The starting design was a 93-residue minibinder directed against a nitroreductase from Actinomycetes. All structures and binding effects described here were predicted by computation, and none was measured in the laboratory.

Target sequence: MTAQEQHDTIENSPVGWVGKHVRRYVETDGADGGTYHGYPALLLTTRGRRSGTLRRTALIYGRDGDDHLVVASNGGAANHPAWYLNLSADPTVEIQVGAERFTCRARTASAEERARLWPVMTKVFPTYARYQKDTDREIPVVVIERVSREDATID

Starting binder sequence: QSFIAAFAQHAQDEEDLNEEQEDQLDELQFALMVFFSRLRDSGSSPAAAAAGSAATAEAIAQRMFRLFQELGFDALERLLDDEDAFEFFIRQV

A model of the two together, with the target as the first chain:
């Protein structure tokens, strides 16, 4: 039956290539997809800086109190990842963390904040330390702050 | 490591990427970052040894980027979900 599965892989829409992980995450309220190979993962929705359409991706995350943290490492590459460029242009984002969805504002941590938060993120994913060594770019830590709790239970 | 850097260089050499392609590359980078971190932590696997060779890393990156271009992220995601299958894949390089 592997041949049938191979024939199902040819799609040229966003639903076709990225959708399985995100779909499992959404369909199960984070029970499936809330970790990725043992690391905590959230879904981040940004507004595309060129099209204005909403774009969604999965990221490893950490916490600082009620704030969520993500790292724009791009694997140690010299360029920032697309999602970081999107949120730099429009900081209004949505995250889904497990069953909860939050409307948030994203910002790049200041140099002082980064000094405190970088160890939090390297504890979650130690490989970030290697990525920082691989590039002259100071890899940003993004602080995602809640502005409302749209998915909160309404009593 | 060297796989991620080599793959990123190939992606950076592509011109005229649209937003969908940028999203796909962000997702692939995420998956590769996680996969190779876990592989390195597993110790003496053949894939970890291959990842340490610059020539082999370049060959693997080229092959992975071609697979992404031809079959999309779903094909790579399936491969990355099965570490034994991925180790077999890179041993064929």
């Amino acid at each position: 039956m592997t041949a049938q599965e191979q024939h199902d892989t040819i799609e040229n829409s966003p639903v076709g290539w990225v959708g399985k992980h995100v779909r499992r995450y959404v369909e199960t309220d984070g029970a499936d997809g809330g970790t990725y190979h043992g690391y905590p993962a959230l879904l981040l929705t940004t507004r595309g800086r060129r099209s204005g359409t909403l774009r969604r991706t999965a990221l490893i995350y950490g916490r600082d109190g009620d704030d969520h943290l993500v790292v724009a490492s791009n694997g140690g590459a010299a360029n920032h990842p697309a999602w970081y460029l999107n949120l730099s242009a429009d900081p209004t984002v949505e995250i889904q963390v497990g069953a909860e969805r939050f409307t948030c504002r994203a910002r790049t941590a200041s140099a002082e904040e980064r000094a405190r938060l970088w160890p939090v993120m390297t504890k979650v994913f130690p490989t970030y330390a290697r990525y920082q060594k691989d590039t002259d770019r100071e890899i940003p830590v993004v602080v995602i702050e809640r502005v409302s709790r749209e998915d909160a239970t309404i009593d | 490591q060297s796989f991620i850097a080599a793959f990123a260089q190939h992606a950076q050499d592509e011109e005229d990427l649209n937003e969908e392609q940028e999203d796909q590359l962000d997702e692939l980078q995420f998956a590769l970052m996680v996969f190779f971190s876990r592989l390195r932590d597993s110790g003496s696997s053949p894939a970890a040894a291959a990842a340490g060779s610059a020539a082999t890393a370049e060959a693997i990156a080229q092959r992975m980027f071609r697979l992404f271009q031809e079959l999309g992220f779903d094909a790579l995601e399936r491969l990355l979900d099965d570490e034994d299958a991925f180790e077999f894949f890179i041993r064929q390089v």

The binder lay against the target mainly through helix 2. At the acidic beginning of this helix, E19 hydrogen-bonded to the target R49–S51 loop, E22 and D23 formed salt bridges with target arginines, and D26 hydrogen-bonded to the backbone of target A82 and W83. Further along, F30, M33 and V34 met a surface rich in aromatic residues, including target Y36, Y39 and F125. Helices 1 and 5 added peripheral contacts.

Each design was built from the best one so far, the incumbent, and compared with it. Residues belong to the binder unless assigned to the target.

## Design 1: E19W

The sequence containing E19W was predicted to bind the target more loosely. The glutamate had hydrogen-bonded to the backbone of target R49, R50 and S51 and to the S51 side chain, whereas the tryptophan could not be placed reliably. A carboxylate can accept several hydrogen bonds from one loop, a role that a bulky indole probably could not fill. The starting design remained the incumbent.

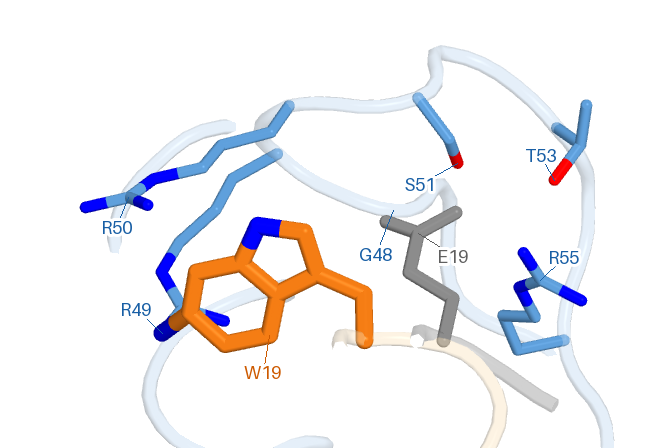
E19W beside target R49, R50, S51 and R55, with the old side chain in gray, the new one in orange and target residues in blue. Throughout, dashed lines are the polar contacts of just the one model drawn; the text goes by what most predictions agree on, which may be fewer bonds.

## Design 2: F30Y and L80E

The F30Y/L80E variant's predicted engagement with the target remained steady. In mid-helix 2, the tyrosine kept the phenylalanine's contacts with target Y36, A58 and L59, exchanging target I60 for V18 and H21. Position 80 in helix 5, previously without a stable contact, now grazed target W17. Although the binder shifted, the site appeared to accept either aromatic ring. Neither mutation was kept.

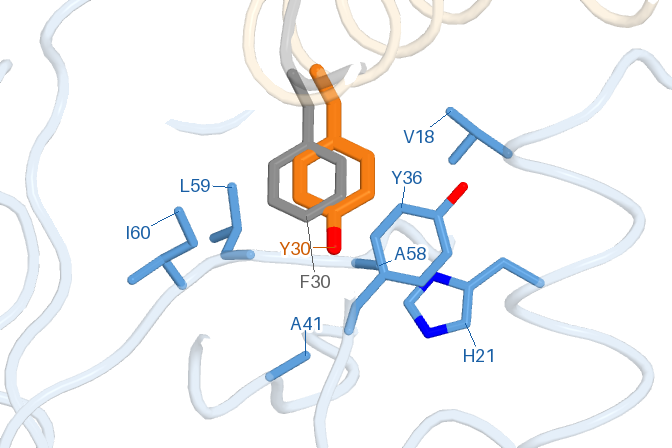
F30Y among target V18, H21, Y36, A58, L59 and I60.

## Design 3: R38N

Introducing R38N was predicted to leave binding intact. Late in helix 2, the arginine had rested against target H37 and hydrogen-bonded to its backbone, while the shorter asparagine bonded to target Y39. One polar contact may have compensated for the other, and the incumbent was retained.

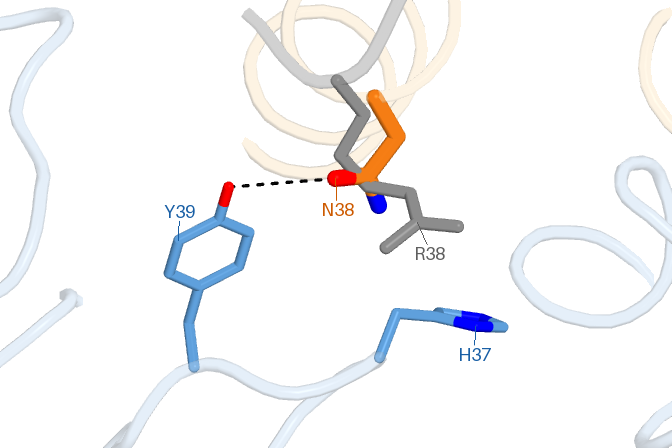
R38N with target H37 and Y39.

## Design 4: D23W

D23W was computed to be a probably neutral change. It removed the salt bridge to target R55, but the indole lay against that arginine, reached target E11, S13 and P14, and hydrogen-bonded to the backbone of target R56. The broader packing plausibly offset the lost charge pair without surpassing it. The mutation was not carried forward.

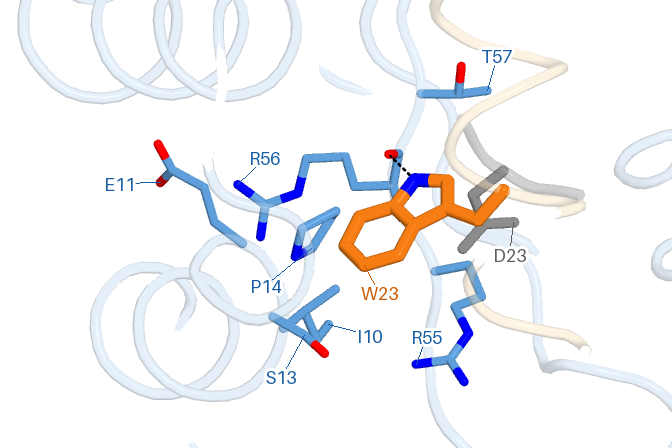
D23W with target E11, S13, P14, R55 and R56.

## Design 5: D23M

D23M seemed not to matter for predicted binding. Methionine also gave up the salt bridge, settling against target R55 and T57. Together with the tryptophan result, this suggested that the charge at position 23 was dispensable when a side chain could supply packing in its place. The incumbent kept D23.

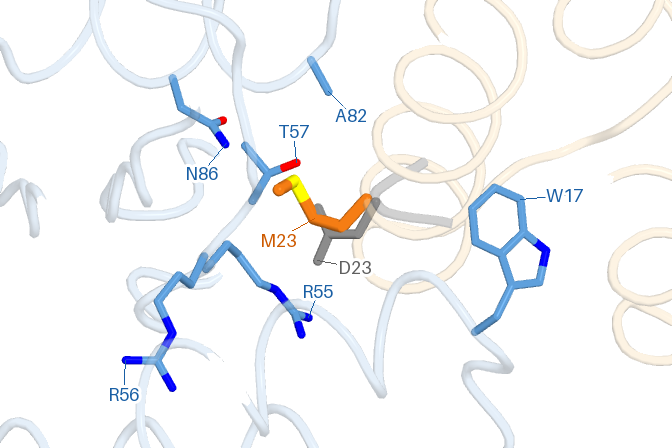
D23M with target W17, R55, R56 and T57.

## Design 6: L17I

For the L17I variant, modelled binding persisted essentially unchanged. This residue, in the loop before helix 2, hydrogen-bonded to target R50 through its backbone both before and after mutation. A main-chain contact would be expected to tolerate such a conservative exchange. The starting design again stayed in place.

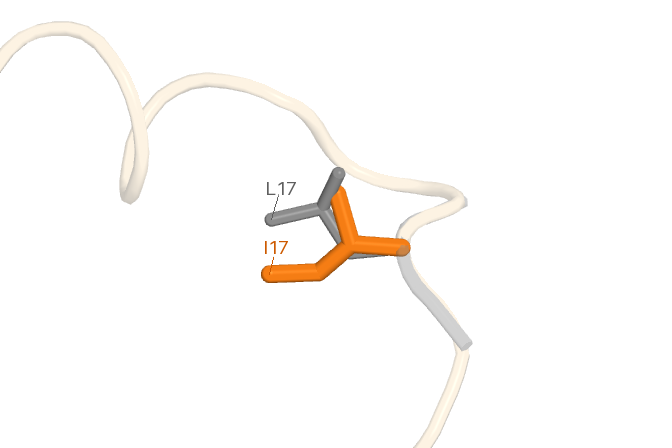
L17I, with no target residue near enough to be drawn.

## Design 7: M33Q

The sequence containing M33Q was predicted to bind the target far more tightly. In helix 2, the methionine had contacted target G75, F125, Y128 and Y131, of which the glutamine retained only F125. Elsewhere, F30 gained contact with target A41, and E77 with target K20. An amide may suit the neighbourhood of tyrosine hydroxyls and loop backbone better than a thioether, but the contacts did not explain so large a gain. This design became the incumbent.

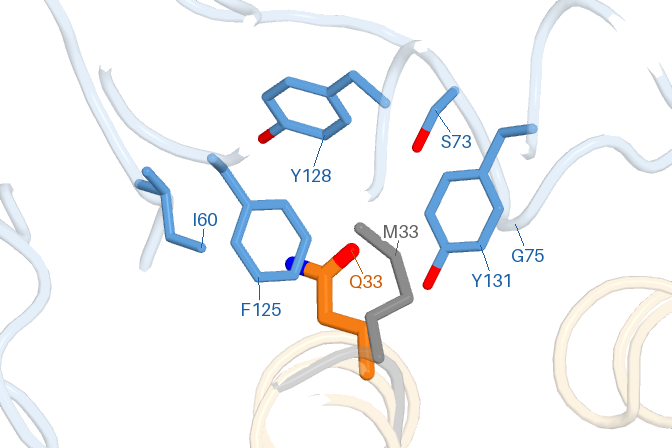
M33Q with target G75, F125, Y128 and Y131.

## Design 8: Q9D and F30Q

The Q9D/F30Q variant's predicted engagement with the target faded sharply. F30 had nestled among target H21, Y36, A41, A58 and L59, while Q9 in helix 1 had no persistent partner. Neither replacement could be positioned with confidence. Removing the ring from a largely nonpolar site was the likelier cause, although the two mutations were not separated. Both were discarded.

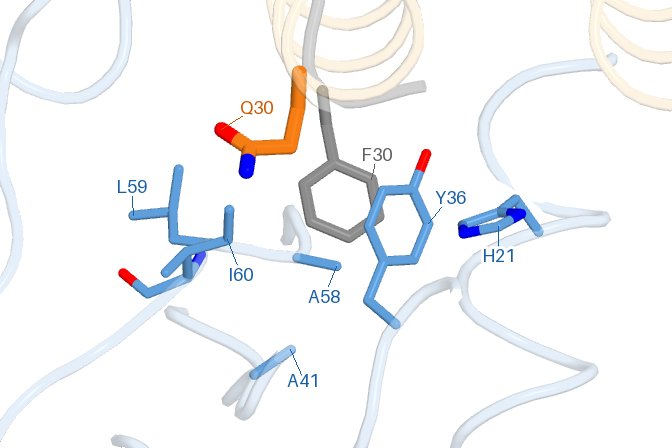
F30Q with target H21, Y36, A41, A58 and L59.

## Design 9: A8I, E19Y, Q24I and A31V

Introducing A8I, E19Y, Q24I and A31V greatly lowered predicted binding. Y19 still touched target R50 but lacked the glutamate's hydrogen bonds to target S51 and its salt bridge to target R55. I24 lost the glutamine's contact with target W17 and only brushed target S13. V31 remained marginal near target Y36, I8 made firmer contact than alanine with target N74 and A77, and the binder moved on the target. The earlier E19W result pointed to position 19 as a likely contributor. The M33Q design remained the incumbent.

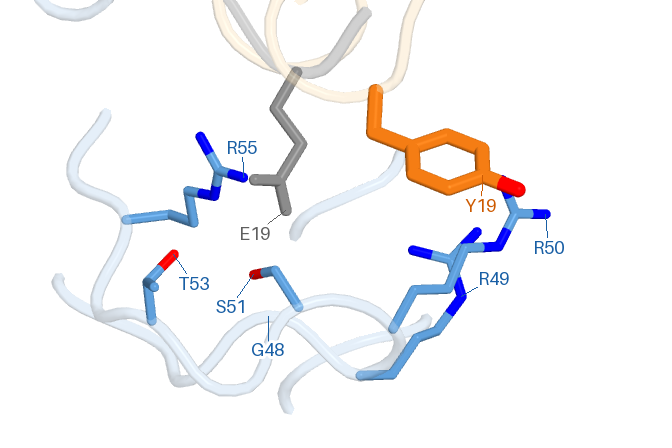
E19Y with target R49, R50, S51 and R55.

## Design 10: A8I and A31Q

The A8I/A31Q design was, by prediction, probably a better binder. In helix 1, A8 had only skimmed target N74 and A77, whereas the larger isoleucine packed against A77. Position 31 in helix 2 stayed in light contact with target Y36. Nearby, Q12 gained a hydrogen bond to target N74, and Q29 met target G75. A closer fit along this target loop may have helped, though neither mutation could be credited alone. Both joined M33Q in the new incumbent.

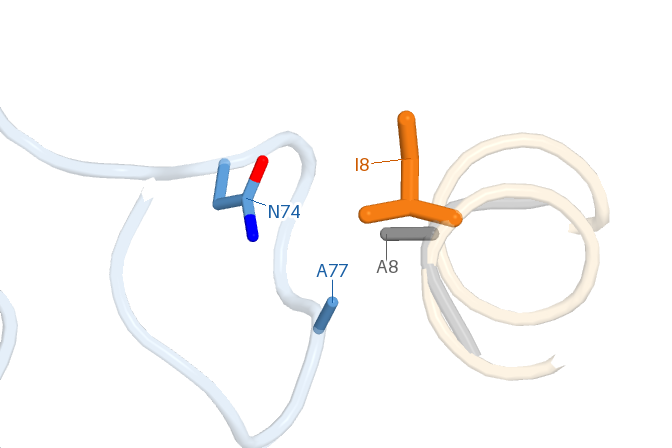
A8I with target N74 and A77.

## Design 11: F30Q and L80A

F30Q with L80A seemed to hurt predicted binding severely. The glutamine still reached target Y36 and L59 but lost the ring's contacts with target H21, A41 and A58, and the binder changed position. Residue 80 had no lasting target contact as either leucine or alanine. A second large loss involving F30Q strengthened the inference that this site favored an aromatic ring, although L80A might also have affected the binder's own fold. Neither mutation was retained.

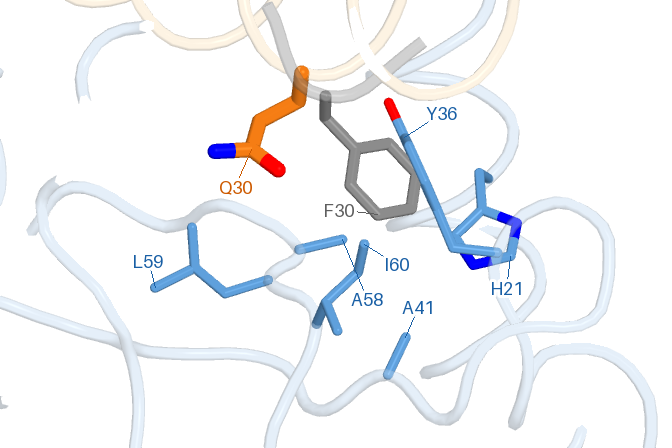
F30Q among target H21, Y36, A41, A58, L59 and I60.

## Design 12: I8R and Q29K

For the I8R/Q29K variant, computed binding deteriorated greatly. I8 had rested on target A77, and Q29 in helix 2 on target N74 and G75, but neither new side chain had a dependable placement. This stretch of target loop has no acidic side chains, so two long cationic residues may have been hard to accommodate. Their separate effects were unresolved, and the incumbent stood.

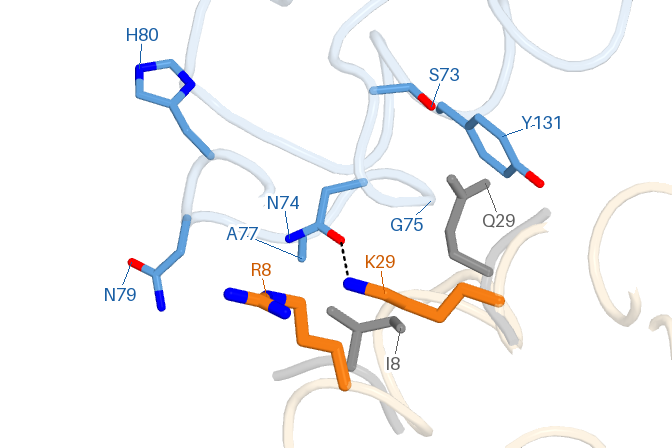
Q29K and I8R with target N74, G75, A77 and N79.

## Design 13: E27K

The sequence containing E27K was predicted to bind the target more loosely. The helix 2 glutamate had lain against target W17, whereas the lysine made only glancing contact with target R56 and T57. E20 and D23 also lost their contacts with target W17. Reversing the charge near target arginines may have unsettled this acidic stretch of the helix. The mutation was dropped.

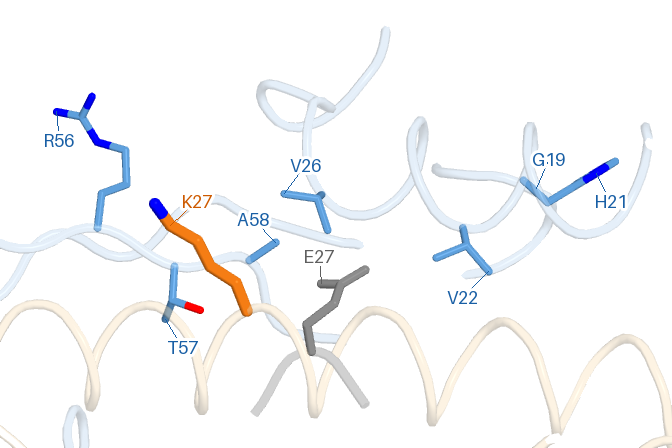
E27K with target H21, R56, T57 and A58.

## Design 14: D13Q, E19A, E22K and D26E

The D13Q/E19A/E22K/D26E variant's predicted engagement with the target weakened. A19 lost the glutamate's bonds to target S51 and R55, and K22 lost the salt bridges to target R49 and R50. E26 kept its charge but no longer hydrogen-bonded to the backbone of target A82 and W83, hinting that side-chain length mattered there. Q13, in helix 1, gave up a faint contact with target N79. Disruption of the acidic cluster probably explained the decline, but no single mutation was isolated. None was kept.

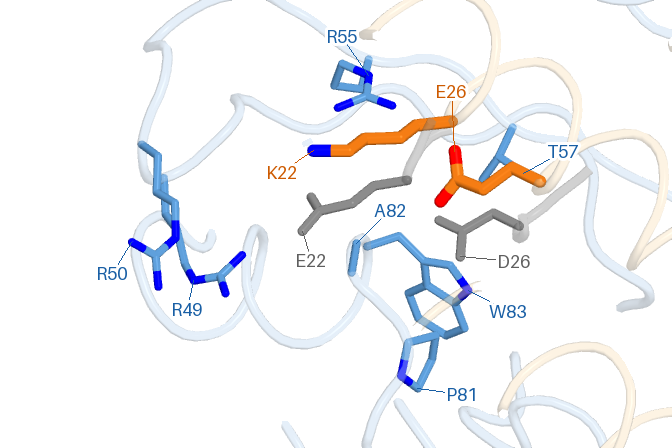
D26E and E22K with target R49, R50, R55, A82 and W83.

## Design 15: Q12Y, E27D, F36D and L71E

Introducing Q12Y, E27D, F36D and L71E raised predicted binding to the target. In helix 2, where F36 had made no regular contact, the aspartate formed a salt bridge with target R130 and a hydrogen bond with target Y131. Y12 in helix 1 traded hydrogen bonds to target N74 and H80 for packing against target N79. D27 preserved both the negative charge and the contact with target W17, and position 71 in helix 4 remained outside the interface. The new charge pair was a plausible source of the gain, but it was not tested alone. All four mutations were carried forward.

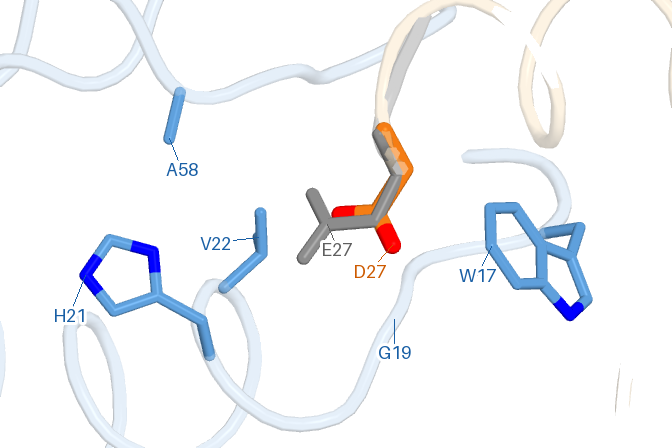
E27D with target W17, G19, H21, V22 and A58.

## The resulting design

Design 15 was the best overall and was predicted to bind far better than the starting design, with a confidently modelled interface. It carried A8I, Q12Y, E27D, A31Q, M33Q, F36D and L71E.

Final binder sequence: QSFIAAFIQHAYDEEDLNEEQEDQLDDLQFQLQVFDSRLRDSGSSPAAAAAGSAATAEAIAQRMFRLFQEEGFDALERLLDDEDAFEFFIRQV

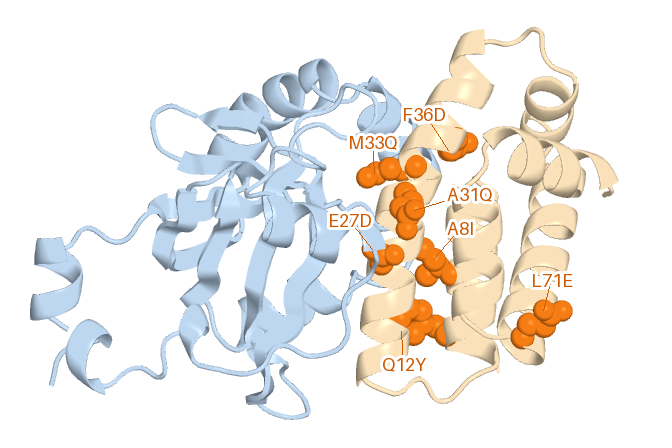
The whole final complex, with the target in pale blue, the binder in pale orange and side chains that differ from the start as orange spheres.

The predictions favored an interface carried by helix 2, with an acidic beginning and an aromatic centre. Glutamate at 19 engaged target S51 and R55, glutamate at 22 paired with target R49 and R50, and aspartate at 26 met the backbone of target A82 and W83. Position 27 accommodated either acid beside target W17, and position 30 accepted phenylalanine or tyrosine against target Y36, A58 and L59. Glutamine was strongly preferred to methionine at 33, the only gain traced to a single mutation. Isoleucine at 8, against target A77, and aspartate at 36, beside target R130, were favored only as parts of combinations. Positions 17, 23 and 38 tolerated the replacements tried.

The predictions disfavored large aromatic residues at 19 and lysine at 27. On the less direct evidence of combined mutations, they also argued against glutamine at 30, positive charges at 8 and 29 together, and dismantling the acidic cluster at 19, 22 and 26.